A binder for this SPOR domain-containing protein from Eubacteriales faces a mixed surface, where aliphatic and aromatic side chains lie among hydroxyls and charges of both signs. The problem is to cover the greasy parts without burying a polar group that has no partner.

Target sequence: DFTNSVEFGGVITDGNSMVVDSLKKDTINIYFSKDGKFTEDLPNYEIKYRKYPYSMILTFNGVRGMYDTYIEKKVERLPFVKDVYDIMTLDDSQRKFAIEFKENIDFKITEHKNPGMIQVKIKGNKNIEENKVAYFIRTKEFEYGEEIARIEESLLNYSDVDVQKVSNGEYIIQFGPYENKEEANKIIEEVKKDKSIDVDFYLESRNLGQGPKVK

The starting minibinder, 93 residues long: MKLKGGPEADVAGARPDEDSEEGDYIVQAVVVDVDGEPFLFSATLPPDPASPEMRADLIASLRAFFAKEGLPATDEDLEALADALLEAQELAR

All structures and binding effects here come from computer prediction rather than measurement. Each mutant is built from the best design so far, the incumbent, and compared with it. Replacements always refer to the binder.

## Positions 10 and 39

Binder D10 forms salt bridges with target K74 and R77, hydrogen-bonds to the S22 backbone, and lies against L23 and the like-charged D21. Binder F39 only grazes target F38. What do D10Q and F39I do together?

The mutant ranks far lower and is dropped. It has no reliable predicted pose. Losing the charge that pairs with the target's basic residues may contribute, but the replacements cannot be separated here.

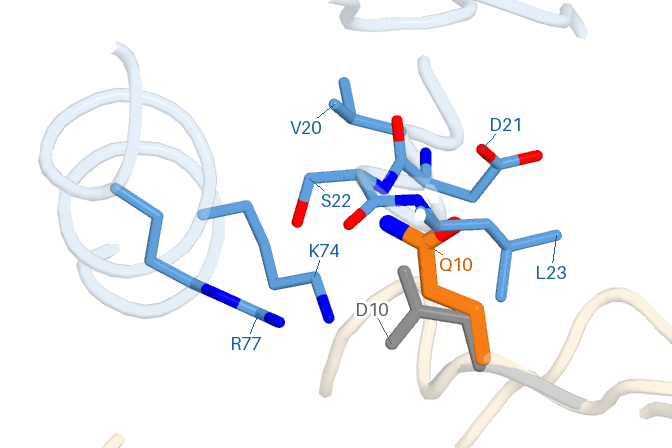
D10Q near target D21, K74 and R77, with the old side chain gray, the new one orange and target residues blue. Throughout, dashed lines are the polar contacts of just the one model drawn; the description keeps to bonds found in a majority of the models.

## Positions 12 and 13

Binder A12 brushes target V19, V20 and Y70, and binder G13 brushes target D68 and Y70. How does the combination of A12K and G13A fare?

It is predicted to bind far more weakly, so the incumbent stays. No convincing complex emerges. Both replacements add bulk to a strand beside the target, and either might crowd it.

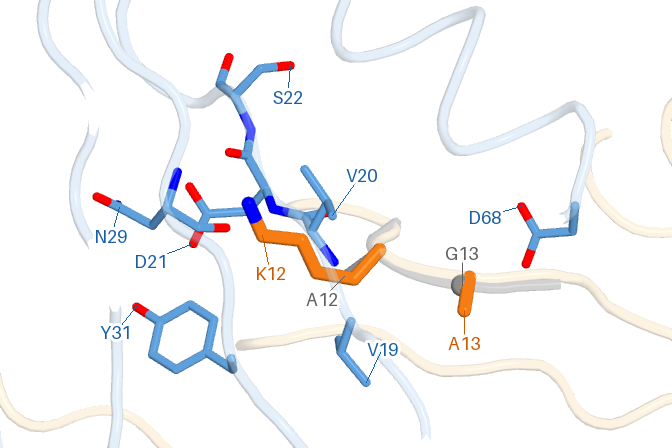
A12K and G13A near target V19, V20 and D68.

## Positions 10 and 15

Binder D10 pairs with target K74 and R77, while binder R15 hydrogen-bonds to target S17. What follows from D10E with R15I?

The pair is predicted to diminish binding and is discarded. E10 gains a hydrogen bond to target S22 but loses the salt bridges, and I15 hardly reaches S17. Either loss could matter.

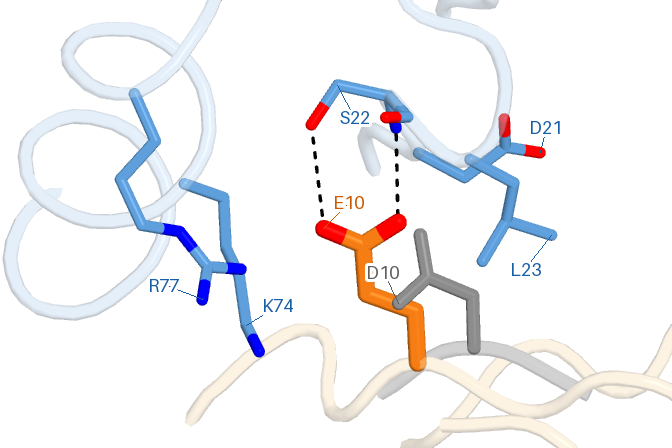
D10E beside target S22, K74 and R77.

## Position 42

Binder S42 hydrogen-bonds to the backbone of target G36. What is the effect of S42H?

This replacement is predicted to boost binding, and the mutant becomes the incumbent. H42 gives up the hydrogen bond and rests against G36. Glycine leaves its backbone exposed, and a flat ring may cover it better than serine does.

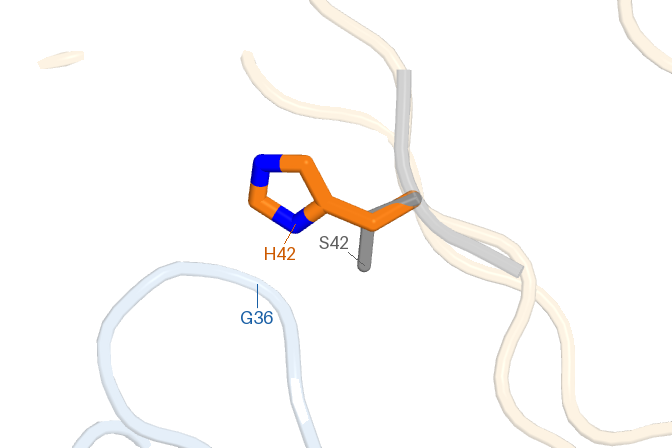
S42H beside target G36.

## Position 28

Binder Q28 hydrogen-bonds to target S33. How does the aromatic replacement Q28F compare?

It ranks far lower and is set aside. The binder can no longer be placed with confidence. Phenylalanine cannot supply the hydrogen bond, and its rigid ring may also fit poorly.

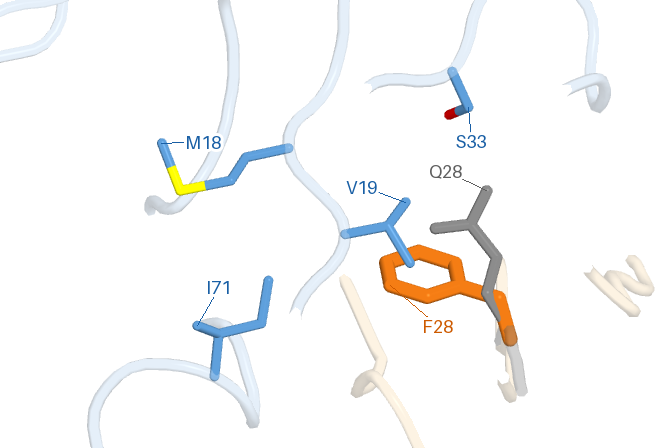
Q28F near target V19 and S33.

## Positions 12 and 18

In the incumbent, binder A12 shares a backbone hydrogen bond with target V20, and the binder's loop residue E18 has no lasting contact. What happens with A12K and E18I?

The mutant is predicted to bind far more weakly and is not kept. Its pose is uncertain. A12K is common to this mutant and the earlier G13A pairing, which casts suspicion on lysine without isolating it.

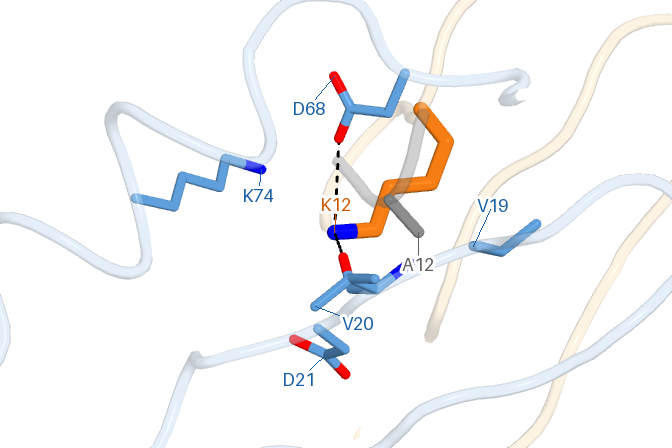
A12K near target V19, V20 and D21.

## An acid at 28

Binder Q28 still hydrogen-bonds to target S33. What does Q28E, similar in shape but negatively charged, do?

It is predicted to bind more tightly, and E28 is carried forward. The S33 bond persists. Elsewhere, binder V11 gains a backbone hydrogen bond to target Y70, and binder D19 a salt bridge with target R64. A carboxylate is a good acceptor for a hydroxyl and may seat the binder better.

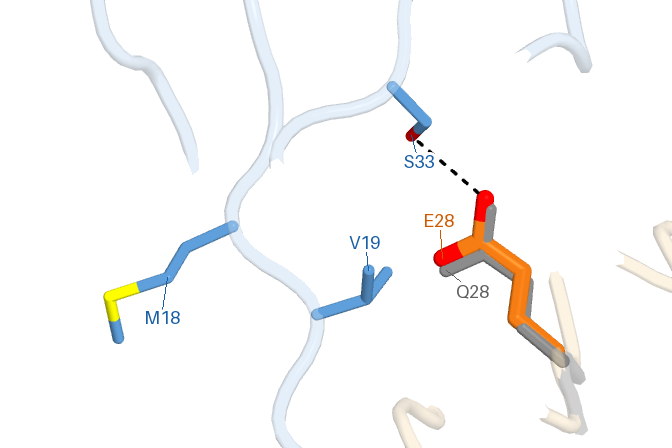
Q28E near target V19 and S33.

## A base at 28

Binder E28 now hydrogen-bonds to target S33. What if E28K reverses its charge?

The mutant ranks far lower, so glutamate stays. K28 still bonds to S33 and also contacts target V19, but binder R15 and D19 lose their links to target S17 and R64. A bond to S33 is apparently not enough; charge or length seems to count too.

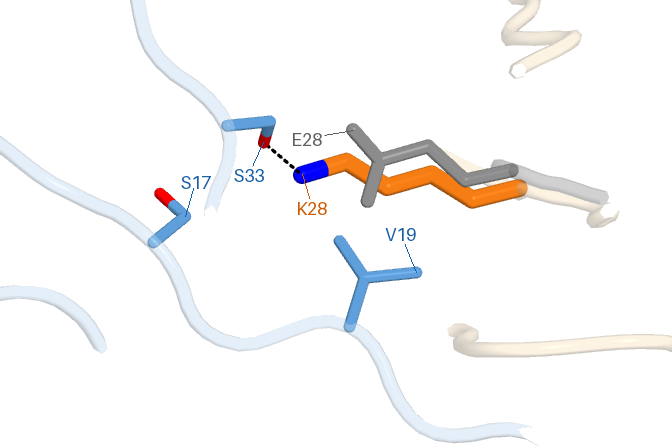
E28K near target S17, V19 and S33.

## Positions 5 and 56

Neither binder G5, in a loop, nor binder A56, in a helix, makes sustained contact with the target. What comes of G5A with A56D?

Together they are predicted to boost binding, and both join the incumbent. The new residues also stay clear of the target, yet binder A12, R15 and E28 gain contacts with target Y67. Meanwhile, binder V11, A12 and A14 give up some interactions with target Y70 and V20. The effect is presumably indirect, and neither replacement can be credited alone.

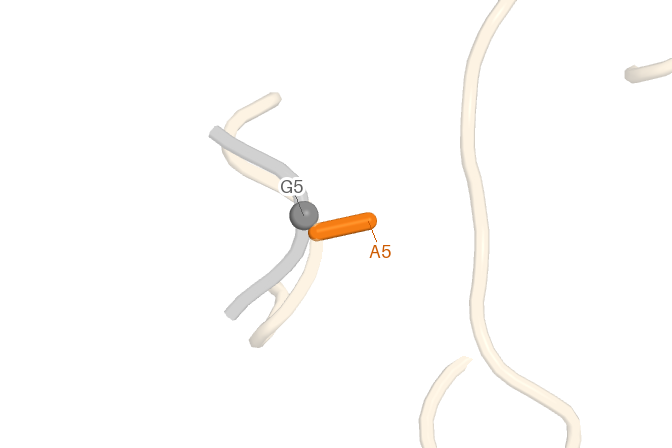
Close-up of G5A, with no target residue near enough to draw.

## Position 12

Binder A12 now sits against target Y67. How does A12V change things?

It is predicted to diminish binding sharply, and alanine is retained. V12 touches target V19 as well as Y67, but binder V11, E28 and V30 lose contacts with target Y70, S33 and Y31, respectively. The branched side chain probably pushes the surfaces apart, in keeping with the lysine mutants.

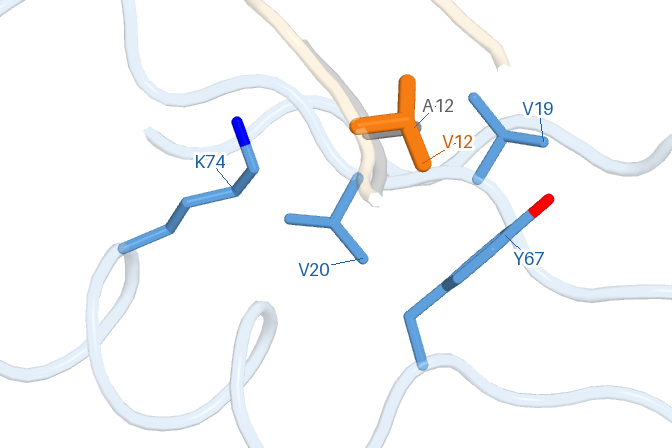
A12V near target V19, V20 and Y67.

## Position 39

Binder F39 makes only glancing contact with target F38. What does F39I do by itself?

The mutant ranks lower and is left behind. I39 is just as peripheral, so its own contacts do not explain the result. Binder A12 returns to target V20, and the Y67 contacts gained earlier are lost, suggesting that F39 helps shape the binding face.

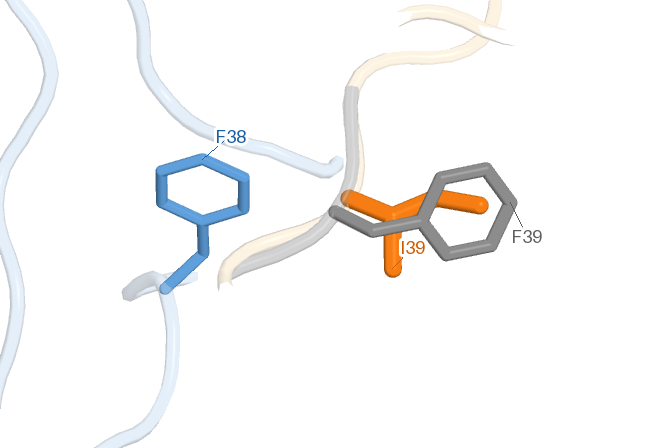
F39I beside target F38.

## Position 30

Binder V30 nestles against target D21, Y31 and F38. How does V30T, which swaps a methyl for a hydroxyl, perform?

Binding is predicted to be far weaker, and the incumbent stands. No dependable pose is found. Since the shape scarcely changes, the likely cost is burying a polar group against aromatic rings.

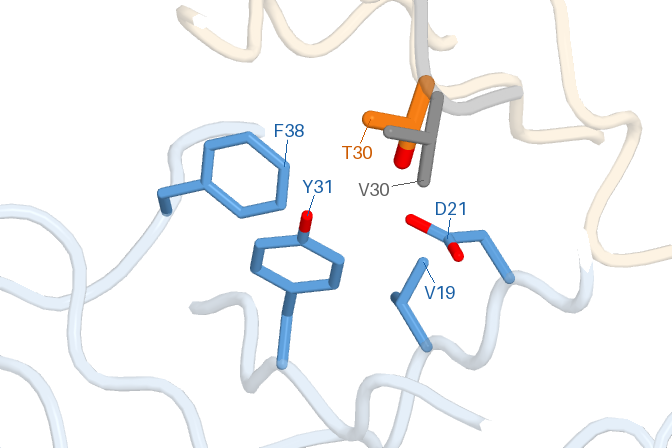
V30T near target D21, Y31 and F38.

## Position 15

Binder R15 hydrogen-bonds to target S17 and leans on Y67. What is the result of R15F?

This mutant ranks far lower and goes no further. F15 merely skims target S17 and D68, while binder A12 and E28 lose hold of Y67. Arginine seems to offer both reach and a hydrogen-bond donor, a combination that phenylalanine and isoleucine lack.

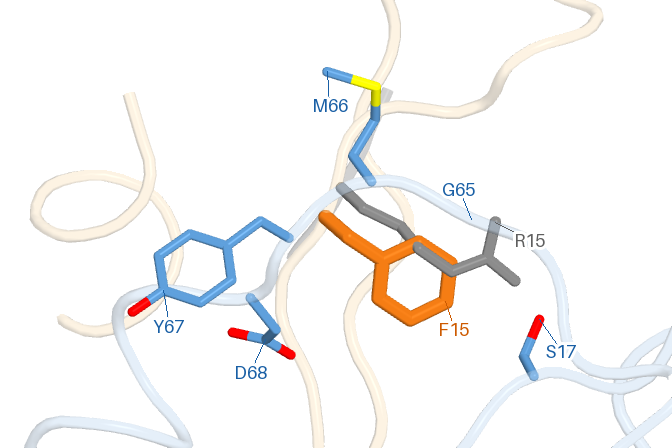
R15F near target S17, Y67 and D68.

## An aliphatic residue at 28

Binder E28 hydrogen-bonds to target S33 and Y67 and lies along the Y67 ring. What does E28L do?

It is predicted to diminish binding greatly, so E28 remains. Leucine forms no hydrogen bonds and scarcely meets Y67, and binder V30 comes away from target D21, Y31 and F38. Glutamate's polar bonds may hold the neighboring hydrophobic contact in place.

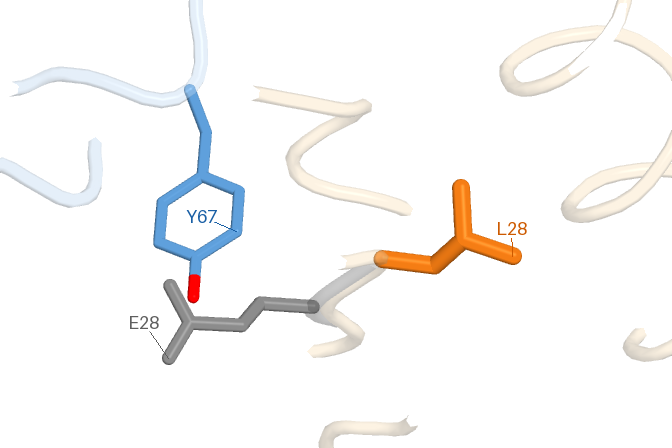
E28L beside target Y67.

## Position 10

Binder D10 contacts target D21 and L23, bonds to the S22 backbone and pairs with K74. What happens with D10E alone?

The mutant is predicted to bind far more weakly and is not adopted. E10 keeps the K74 salt bridge and adds a bond to S22, but binder A12, R15 and E28 lose contacts with target Y67. As in the earlier D10E mutant, the extra methylene may disturb the fit despite the unchanged charge.

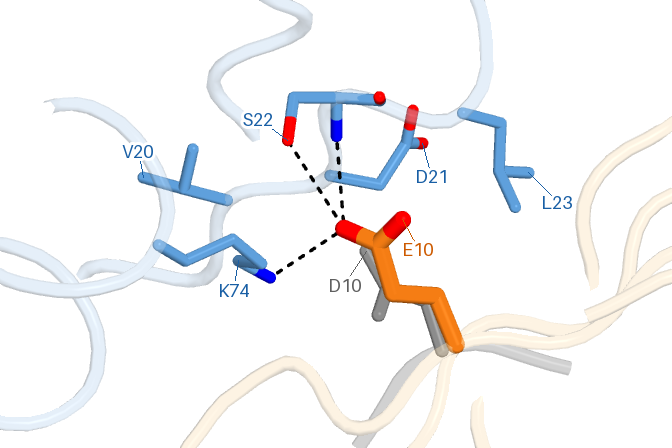
D10E near target D21, S22 and K74.

## Position 40

Binder L40 rests against target K37 and F38. How does the shorter L40V fare?

It ranks far lower, and leucine is kept. V40 reaches the same residues, but the pose shifts and contacts with target Y67 are lost. The binder may have to move to make up for valine's shorter reach.

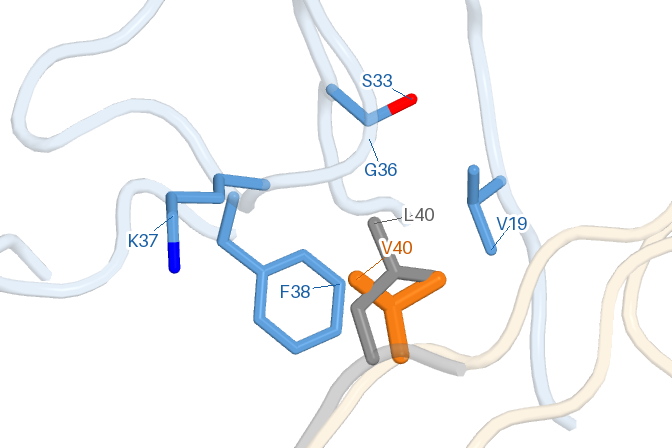
L40V near target K37 and F38.

## Position 9

Binder A9 lightly touches target L23. What is the effect of A9E?

The replacement is predicted to diminish binding severely and is dropped. With no trustworthy pose, the cause is unclear, though a larger, charged side chain may sit badly beside leucine.

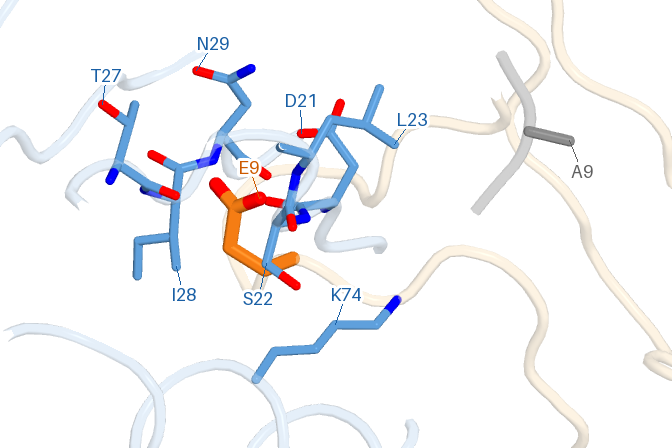
A9E near target D21, L23 and K74.

## Positions 12 and 40

Binder A12 contacts target Y67, and binder L40 contacts target K37 and F38. What do A12W and L40I do together?

The mutant ranks far lower, leaving the incumbent unchanged. Its placement on the target is unresolved. Both positions have already been sensitive to side-chain shape, so either replacement could be responsible.

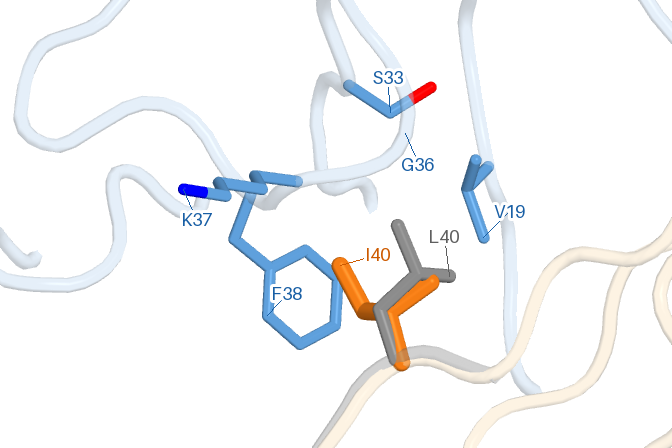
L40I near target K37 and F38.

## What this target wants

The best design carries G5A, Q28E, S42H and A56D. It ranks far higher than the start, and its predicted interface is confident.

Final sequence: MKLKAGPEADVAGARPDEDSEEGDYIVEAVVVDVDGEPFLFHATLPPDPASPEMRDDLIASLRAFFAKEGLPATDEDLEALADALLEAQELAR

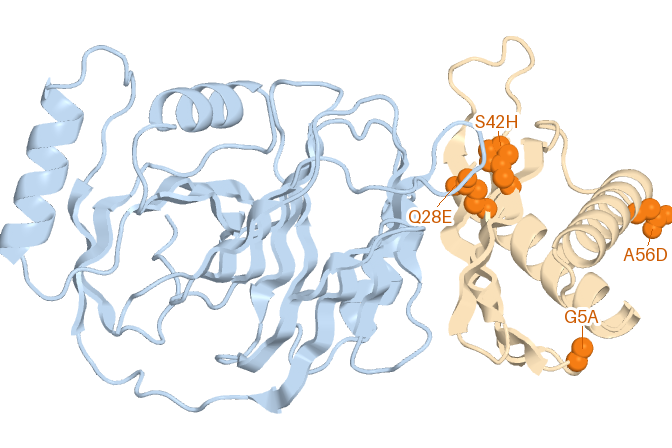
The final complex, with the target pale blue, the binder pale orange and side chains changed from the start as orange spheres.

The predictions favor a binder whose strands supply closely fitted hydrophobic side chains: valine at 30 against target Y31 and F38, and leucine at 40 against target K37 and F38. Histidine at 42 covers target G36. Binder V11, A88 and L91 on target Y70, E8 and V32 on target L23, and P38 on target Y31, F38 and P115 complete the surface, though none is varied here.

The favored polar groups are aspartate at 10 for target K74 and S22, arginine at 15 for target S17, and glutamate at 28 for target S33 and Y67. Small alanines at 9 and 12 and phenylalanine at 39 are best retained. The predictions disfavor bulk at 12, a hydroxyl at 30, a longer acid at 10, a shorter side chain at 40, hydrophobic residues at 15 or 28, and lysine at 28. A new local contact often comes with losses elsewhere, especially around target Y67.